The target was the bacterial ferric uptake regulation protein.

Target sequence: MKEKNLPGYTRRNVMQKRGILTNYLSKHGLKMTGQRETVLNEFLRREGHSTAEELTAAVKKKDKTIGQATVYRFLKILVRSGIGQEVRLGDGVVRYEYTMGLDHHDHLICERCGKTVEILDESIEKLQEKLAEEHGFVVTRHVMNIFGICEKCRTG

Starting minibinder sequence: SVVEDWRETLRLLRRFVRTGDPRYLREAARIFQRALEEAEGDNFSPEEERELNYYLKRLFALSRWYFRRHPDNRALLEFIYEIFR

A model of the two together, with the target as the first chain:
């Protein structure tokens, strides 16, 4: 399932996002330093969301000179570039995760086993934008969860 | 400077903790956001990097310490989210 040619989950898509980041840094007069590369690699490797402290602890294992301020500043750059996003759960702790697509959190969710598949469909994106425009909105992001029964649960 | 601004942000947070006055949080957020664009540069000396790490670490620790004790404080929650935006 996740290994199929889905737009938001391939090594090719990760490489594309690195290109987006590089262009963002260049456009804003910023450099992709060795410390920033270390943070990026760890951020992209982690599954789920992390706090700045958790990411700092992980990268310090590879480079002790990387401090929390360095990680925090780069996380802000990742969010502004669209590569990362903030996760706010209301507990007063900000968390960050890698985005599967810019401004998107669309999932298929199995009601029986909890299997989650990241999805992206251009036609749905266009319809969401059109609907928002008809009501005077400019879309900045959206979340779409589609609940159903996965193939394994349906046939097993 | 960015170091001075982050130091001042911490001072204002401490005044909020002592007084409960949310005006200190609003000023702290303003100062922090102004300095954040400067902090995104990579022209800081190793000493400046160490000072920035110190103030950021203290700022986060104090914010979380206070929030745990006052989880219904909306002004503090907004401040926390503003400085991480």
């Amino acid at each position: 399932m996740k290994e199929k040619n889905l737009p938001g989950y391939t090594r090719r898509n990760v490489m594309q996002k690195r290109g987006i980041l590089t262009n963002y840094l260049s456009k804003h007069g910023l450099k992709m330093t060795g410390q920033r590369e270390t943070v990026l690699n760890e951020f992209l490797r982690r599954e789920g969301h992390s706090t700045a402290e958790e990411l700092t602890a992980a990268v310090k294992k590879k480079d002790k000179t990387i401090g929390q301020a360095t990680v925090y500043r780069f996380l802000k750059i990742l969010v502004r570039s669209g590569i990362g996003q903030e996760v706010r759960l209301g507990d007063g702790v900000v968390r960050y995760e890698y985005t599967m697509g810019l401004d998107h959190h669309d999932h298929l969710i199995c009601e029986r086993c909890g299997k989650t598949v990241e999805i992206l469909d251009e036609s749905i994106e266009k319809l969401q934008e059109k609907l928002a425009e008809e009501h005077g909105f400019v879309v900045t992001r959206h979340v779409m969860n589609i609940f159903g029964i996965c193939e394994k649960c349906r046939t097993g | 400077s960015v170091v001075e601004d982050w130091r001042e942000t911490l001072r204002l947070l401490r005044r909020f903790v002592r007084t409960g006055d949310p005006r200190y949080l609003r000023e702290a957020a303003r100062i922090f956001q102004r300095a954040l664009e400067e902090a995104e540069g990579d022209n800081f000396s190793p000493e400046e990097e160490r000072e920035l790490n110190y103030y950021l670490k203290r700022l986060f620790a104090l914010s979380r310490w206070y929030f745990r004790r006052h989880p219904d404080n909306r002004a503090l929650l907004e401040f926390i989210y503003e400085i991480f935006r």

All structures and effects described here came from comparing computer predictions, and none was measured.

## Variant 1: F44I and L56V

Binder Phe44, in a loop, rested on target Arg73, while Leu56 in helix 3 lay against target Gln68, Ala69 and Tyr72. Under F44I and L56V, predicted affinity went down, and the starting design remained the incumbent. No reliable binding geometry emerged. Both replacements were smaller and branched near the backbone, so either may have fallen short of the target surface.

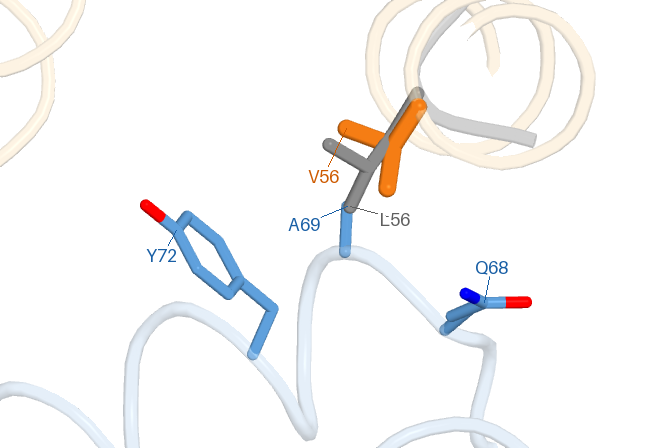
L56V near target Gln68, Ala69 and Tyr72, with the old side chain gray, the new one orange and target residues blue. Dashes in these pictures mark polar contacts in a single prediction; the discussion ignores those that don't recur across predictions.

## Variant 2: D42E and Y81T

The binder's loop residue Asp42 had no consistent partner, whereas Tyr81 in helix 4 leaned on target Arg88. Introducing D42E and Y81T lowered the computed affinity, and the incumbent stood. The variant could not be placed with confidence. Losing an aromatic face beside arginine was a plausible cost, though the longer acid may also have contributed.

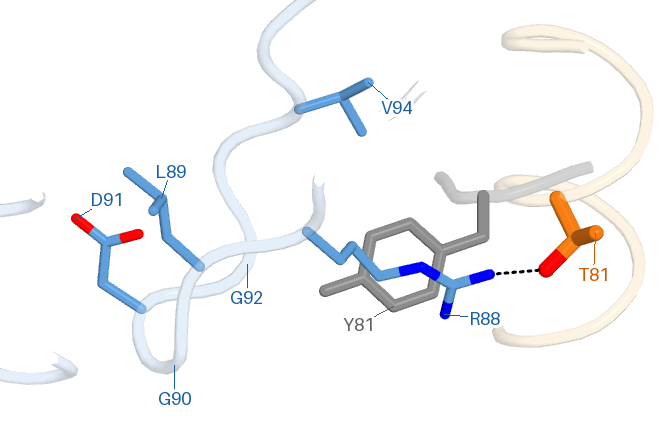
Y81T beside target Arg88, Asp91 and Val94.

## Variant 3: R64I and Y81S

Binder Arg64 in helix 3 formed a salt bridge with target Glu53 and touched Val93; Tyr81 still lay on target Arg88. The R64I and Y81S variant was predicted to bind worse and was dropped. Its placement was uncertain. A small polar residue at position 81 had again accompanied a loss, suggesting a need for the ring, although the effect of R64I was not separable.

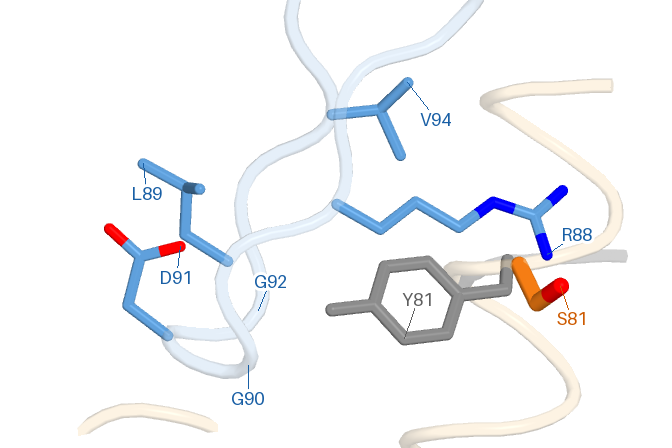
Y81S, overlaid on the earlier pose, near target Arg88, Asp91 and Val94.

## Variant 4: E40R and K57H

Binder Glu40 in helix 2 paired with target Arg80 and hydrogen-bonded through its backbone to target Arg36. Lys57 in helix 3 only grazed target Gln68. With E40R and K57H, the binder was expected to associate less readily than the incumbent, which was retained. No dependable complex was obtained. A positive charge among the target's arginines may have been repelled, but K57H could not be excluded.

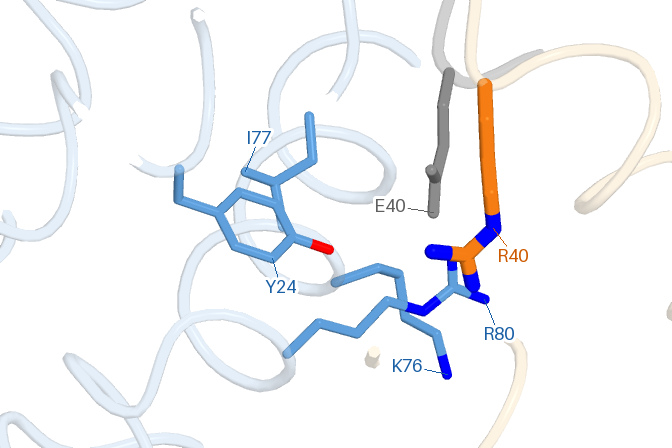
E40R, overlaid on the earlier pose, near target Lys76, Ile77 and Arg80.

## Variant 5: I83A and F84Y

In the binder's C-terminal loop, the Ile83 backbone hydrogen-bonded to target Tyr72. Phe84 packed against target Tyr72 and Val94, with a backbone bond to Lys76. According to the model, I83A and F84Y probably enhanced recognition, and this variant became the incumbent.

Ala83 only brushed target Tyr72, and Tyr84 took over the backbone bond to it. Elsewhere, binder Asp42 gained a salt bridge to target Arg36, Glu40 packed against target Arg80, and Tyr81 bonded to the backbone of target Asp91. A smaller residue followed by a more polar ring may have let the tail settle differently.

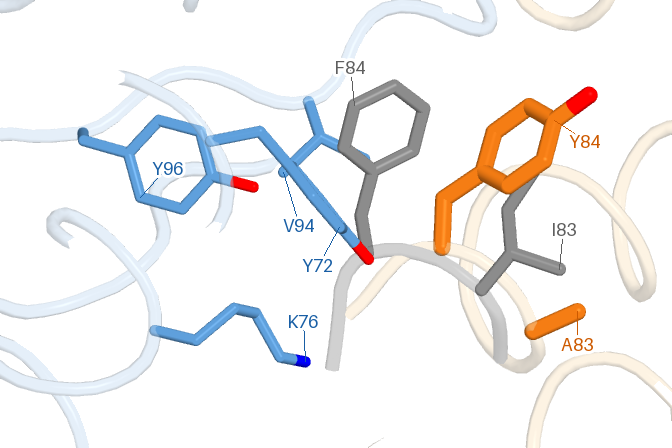
F84Y and I83A near target Tyr72, Lys76, Val94 and Tyr96.

## Variant 6: A39S and F67Y

Binder Ala39 in helix 2 met target Arg73 through packing and a backbone hydrogen bond. Phe67 in helix 3 covered target Asp91 and Gly92. Following A39S and F67Y, the modelled complex showed impaired binding, so the incumbent stayed.

Ser39 kept the backbone bond, and Tyr67 added a hydrogen bond to the backbone of target Gly90. Other contacts formed too, but the salt bridges from binder Asp42 to target Arg36 and from binder Glu49 to target Arg73 disappeared. The gains apparently did not repay the rearrangement.

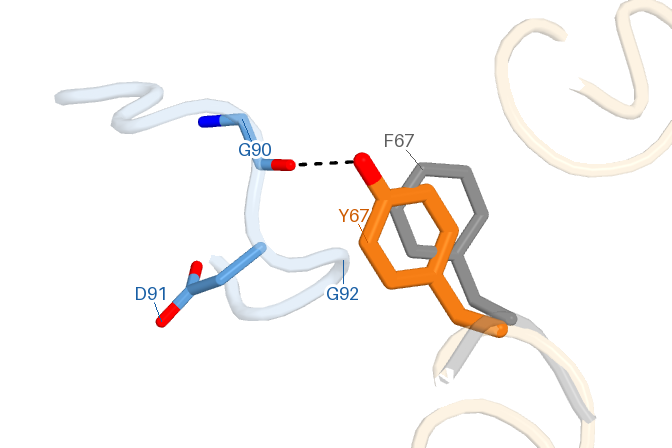
F67Y by target Gly90, Asp91 and Gly92, with the old binder overlaid on the new pose.

## Variant 7: A39S, N53S and I80L

Binder Ala39 still lay against target Arg73. Asn53 in helix 3 touched target Gly67 and bonded to the backbone of Gln68 and Ala69, while Ile80 in helix 4 rested on target Gly92. Under A39S, N53S and I80L, predicted affinity rose sharply, making this the incumbent.

The binder shifted on the target. Ser39 added a side-chain hydrogen bond to target Arg73, Ser53 kept both bonds to the target backbone, and the Leu80 backbone engaged target Tyr72 and Lys76. Binder Trp6 reached target Ala69, and Asp42 paired with target Lys31. The shorter residue at position 53 may have permitted a closer fit, though no mutation was tested alone. The two salt bridges lost in variant 6 vanished here too, so neither seemed indispensable.

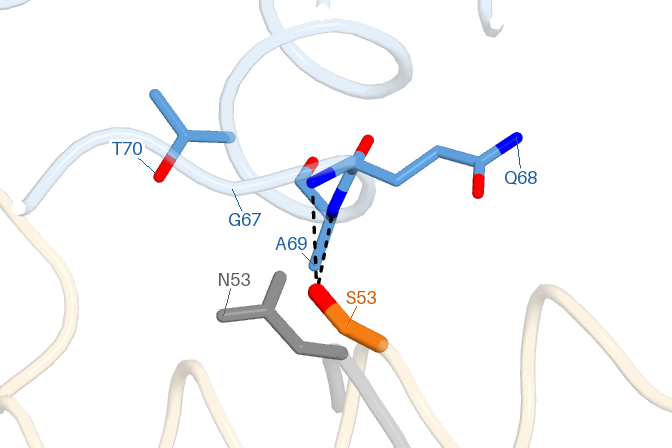
N53S alongside target Gly67, Gln68, Ala69 and Thr70.

## Variant 8: E49L and Y81F

Binder Glu49 in helix 3 hydrogen-bonded to target Thr70 and the backbone of Gly67, Gln68 and Ala69. Tyr81 now lay against target Glu86, Val94 and Tyr96. Introducing E49L and Y81F greatly lowered predicted affinity, and both were discarded. The model found no convincing placement. Leucine could not reproduce the carboxylate's hydrogen bonds, a likely cost, and the missing tyrosine hydroxyl may have mattered as well.

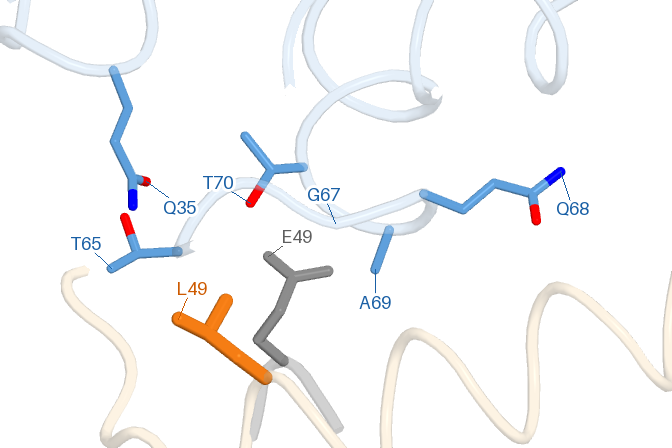
E49L, overlaid on the earlier pose, near target Gly67, Gln68, Ala69 and Thr70.

## Variant 9: S53D and F60L

In binder helix 3, Ser53 bonded to the backbone of target Gln68 and Ala69, and Phe60 packed against target Gln68 and Tyr72. The S53D and F60L variant was predicted to bind far worse, leaving the incumbent in place.

Asp53 only skimmed its former partners, and Leu60 made glancing contact with target Glu53 and Gln68. Links from binder Ser39, Asp42 and Asn43 also broke. Burying a charge against the target backbone, or removing a ring beside target Tyr72, could have loosened the wider interface.

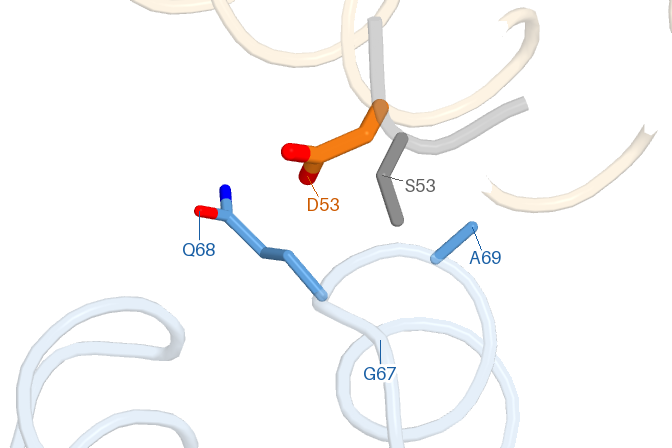
S53D next to target Gly67, Gln68 and Ala69.

## Variant 10: L36Y, F44Y and E49Q

Binder Leu36 in helix 2 touched target Tyr72 and Arg73, Phe44 covered target Ala69, Thr70 and Arg73, and Glu49 held its hydrogen bonds around target Thr70. With L36Y, F44Y and E49Q, the binder was expected to associate far less readily than the incumbent, which remained. No trustworthy arrangement appeared. The tyrosines may have crowded the surface around target Arg73, or a neutral amide may have been a poor substitute for the carboxylate.

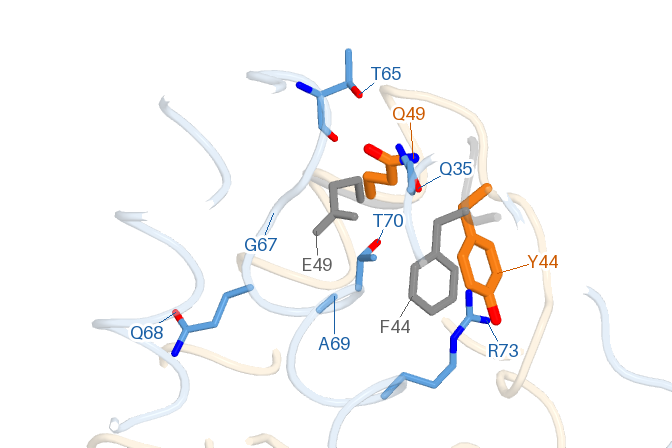
E49Q and F44Y, overlaid on the earlier pose, near target Ala69, Thr70 and Arg73.

## Variant 11: N43Q, L77F and Y81M

The binder's loop residue Asn43 hydrogen-bonded to target Thr33 and touched Gln35. In helix 4, Leu77 lay on target Gly92, and Tyr81 on target Glu86, Val94 and Tyr96. According to the model, N43Q, L77F and Y81M probably impaired recognition severely, and none was kept.

Gln43 retained only the contact with target Gln35, while Phe77 and Met81 had no lasting partners. Binder Trp6 and Asp42 also lost contacts. The longer amide seemed to miss target Thr33, and helix 4 apparently lost its hold on the target's strands.

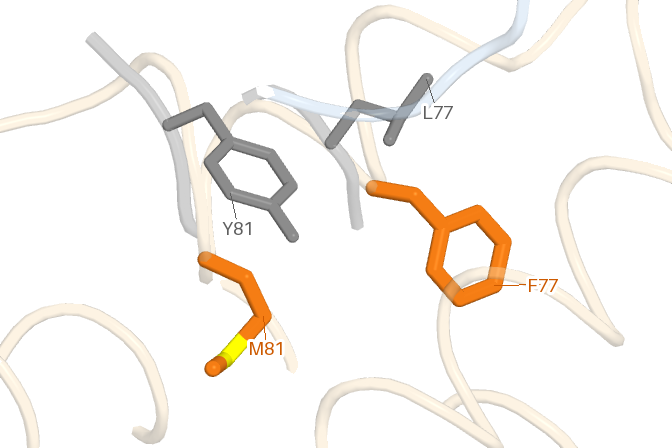
Y81M and L77F, with the old binder overlaid on the new pose and no target residue near enough to draw.

## Variant 12: F44L and Y84F

Binder Phe44 spanned target Ala69, Thr70 and Arg73, and Tyr84 rested on target Arg88. Following F44L and Y84F, the modelled complex showed much weaker binding, and the incumbent held.

Leu44 no longer reached target Thr70, and neighbouring Asp42 and Asn43 lost their bonds to target Lys31 and Thr33. Phe84 returned to target Tyr72 and Lys76, while binder Tyr81 left target Val94. The ring at position 44 may have braced its loop, and the hydroxyl at position 84 may have kept the tail better positioned.

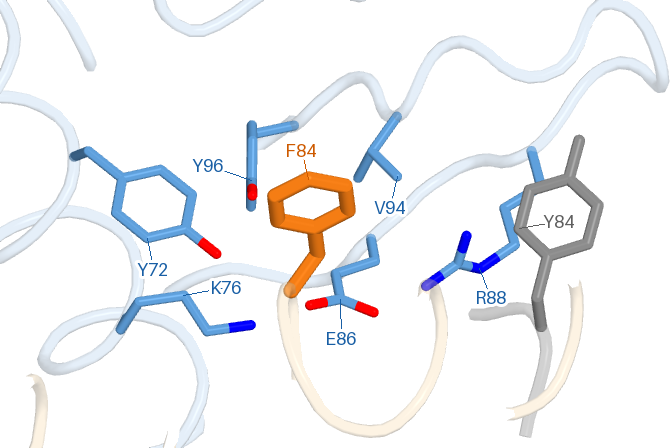
Y84F near target Tyr72, Lys76 and Arg88, with the old binder overlaid on the new pose.

## Variant 13: L52F and L56R

In binder helix 3, Leu52 just grazed target Ala69, and Leu56 packed against target Gln68 and Tyr72. Under L52F and L56R, computed affinity fell steeply, so neither was carried forward.

Phe52 contacted target Gln68, Ala69 and Tyr72, while Arg56 paired with target Glu53 and hydrogen-bonded to Tyr72. However, the binder moved, pulling its Trp6 off target Ala69 and its Phe32 off target Tyr72. The larger side chains probably made their local contacts at the expense of the overall fit.

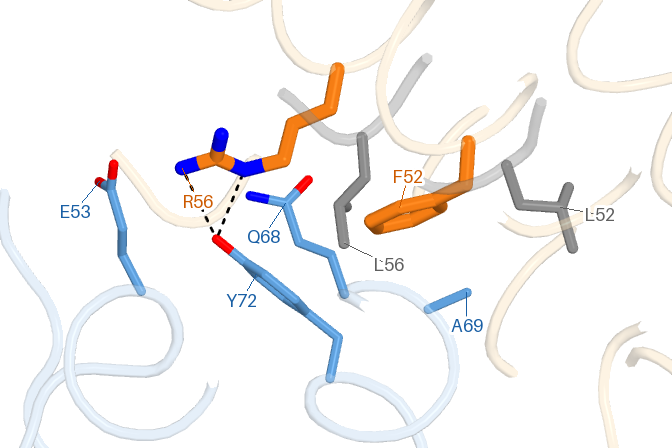
L56R and L52F among target Glu53, Gln68, Ala69 and Tyr72.

## Variant 14: E40A and R64L

Binder Glu40 paired with target Arg80, touched target Arg73 and Ile77, and bonded through its backbone to target Arg36. Binder Arg64 paired with target Glu53. Introducing E40A and R64L raised predicted affinity, and the variant became the incumbent.

Ala40 kept only the backbone bond, and Leu64 lightly touched target Asp91, Gly92 and Val93. Binder Glu49 also lost its bond to target Gln68. The contacts did not explain the gain. Both replacements suit helices, and the two salt bridges may have barely repaid the cost of shedding water.

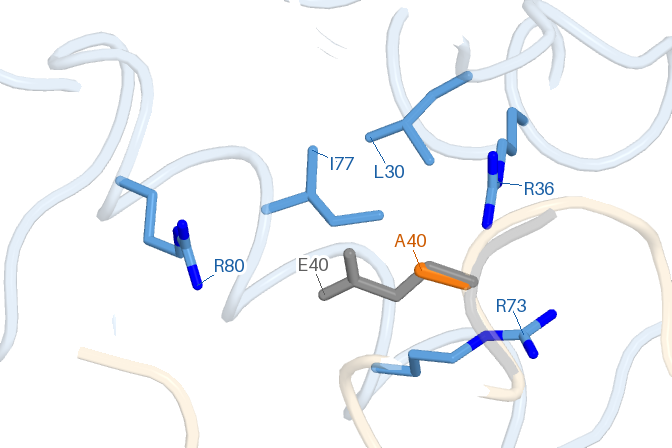
E40A near target Arg36, Arg73, Ile77 and Arg80.

## Variant 15: S39Y, E78W and L80V

Binder Ser39 bonded to target Arg73 through both backbone and side chain. In helix 4, Glu78 paired with target Arg88, and Leu80 packed against target Val94 while its backbone engaged Tyr72 and Lys76. The S39Y, E78W and L80V variant was predicted to bind much worse and was set aside. Its position on the target was unresolved. Crowding at position 39, the lost charge pair or valine's shorter reach could each have contributed.

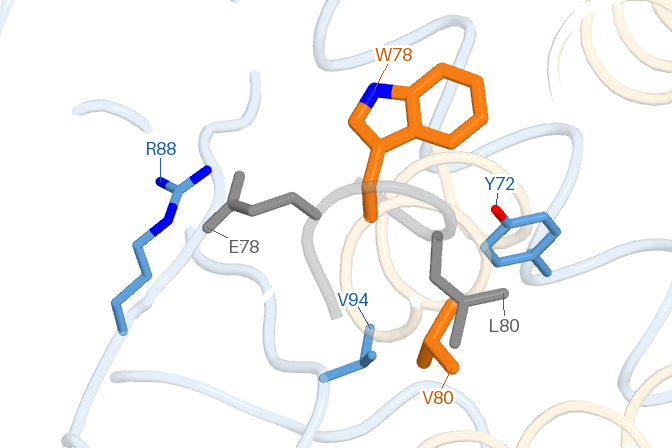
L80V and E78W, overlaid on the earlier pose, near target Tyr72, Arg88 and Val94.

## Variant 16: E37R and R85K

Binder Glu37 in helix 2 had no regular target contact. The terminal Arg85 formed a salt bridge with target Glu86, close to the like charge of target Arg88. With E37R and R85K, the binder was expected to associate much less readily than the incumbent, which stood. No credible complex was found. Reversing a charge near a basic surface may have caused repulsion, or lysine may have paired less well with target Glu86.

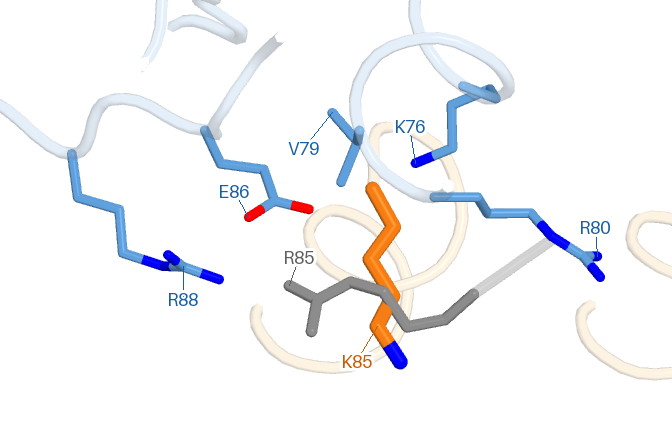
R85K, overlaid on the earlier pose, near target Arg80, Glu86 and Arg88.

## Variant 17: S39Y and L56R

Binder Ser39 hydrogen-bonded to target Arg73, and Leu56 lay against target Gln68 and Tyr72. According to the model, S39Y and L56R probably impaired recognition greatly, and the incumbent was kept. The variant had no well-defined placement. Each mutation had already appeared in a steep loss, consistent with limited room at both sites, though neither was isolated.

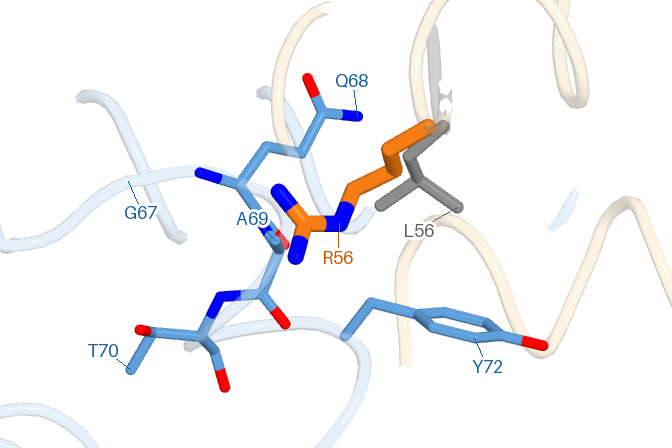
L56R, overlaid on the earlier pose, near target Gln68, Ala69 and Tyr72.

## The resulting design

Variant 14 was the best overall, carrying A39S, E40A, N53S, R64L, I80L, I83A and F84Y. It had a confidently modelled interface and was predicted to bind far better than the starting design.

Final sequence: SVVEDWRETLRLLRRFVRTGDPRYLREAARIFQRALEESAGDNFSPEEERELSYYLKRLFALSLWYFRRHPDNRALLEFLYEAYR

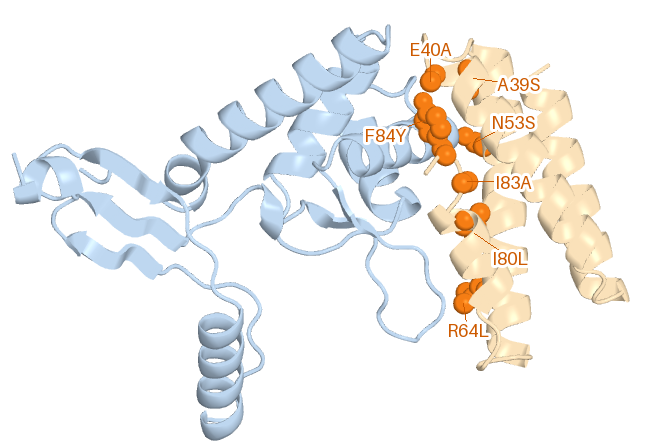
The whole final complex, with the target pale blue, the binder pale orange and side chains that differ from the start as orange spheres.

## What the predictions favored

Around target Gly67 to Thr70, the predictions favored hydrogen bonding from a glutamate at binder position 49 and a small, neutral serine at 53. Target Tyr72 and Arg73 suited nonpolar packing from binder Phe32, Leu36, Phe44, Leu56 and Phe60, with Ser39 bonding to the arginine. Binder Asp42 and Asn43 supplied polar links to target Lys31 and Thr33.

At the target's strands and adjoining loop, the preferred binder residues were Phe67, Leu77, Leu80 and especially Tyr81, whose every replacement accompanied a predicted loss. Binder Glu78 and Arg85 complemented target Arg88 and Glu86, and the tail fared best with Ala83 and Tyr84.

The predictions disfavored variants with bulky residues at binder positions 39 or 52, a charge at 53 or 56, arginine at 37 or 40, or any replacement tried for Phe44 or Glu49. Salt bridges at 40 and 64 appeared dispensable. Because mutations always came in groups, these preferences remained inferences, but they consistently favored a close overall fit above any single added bond.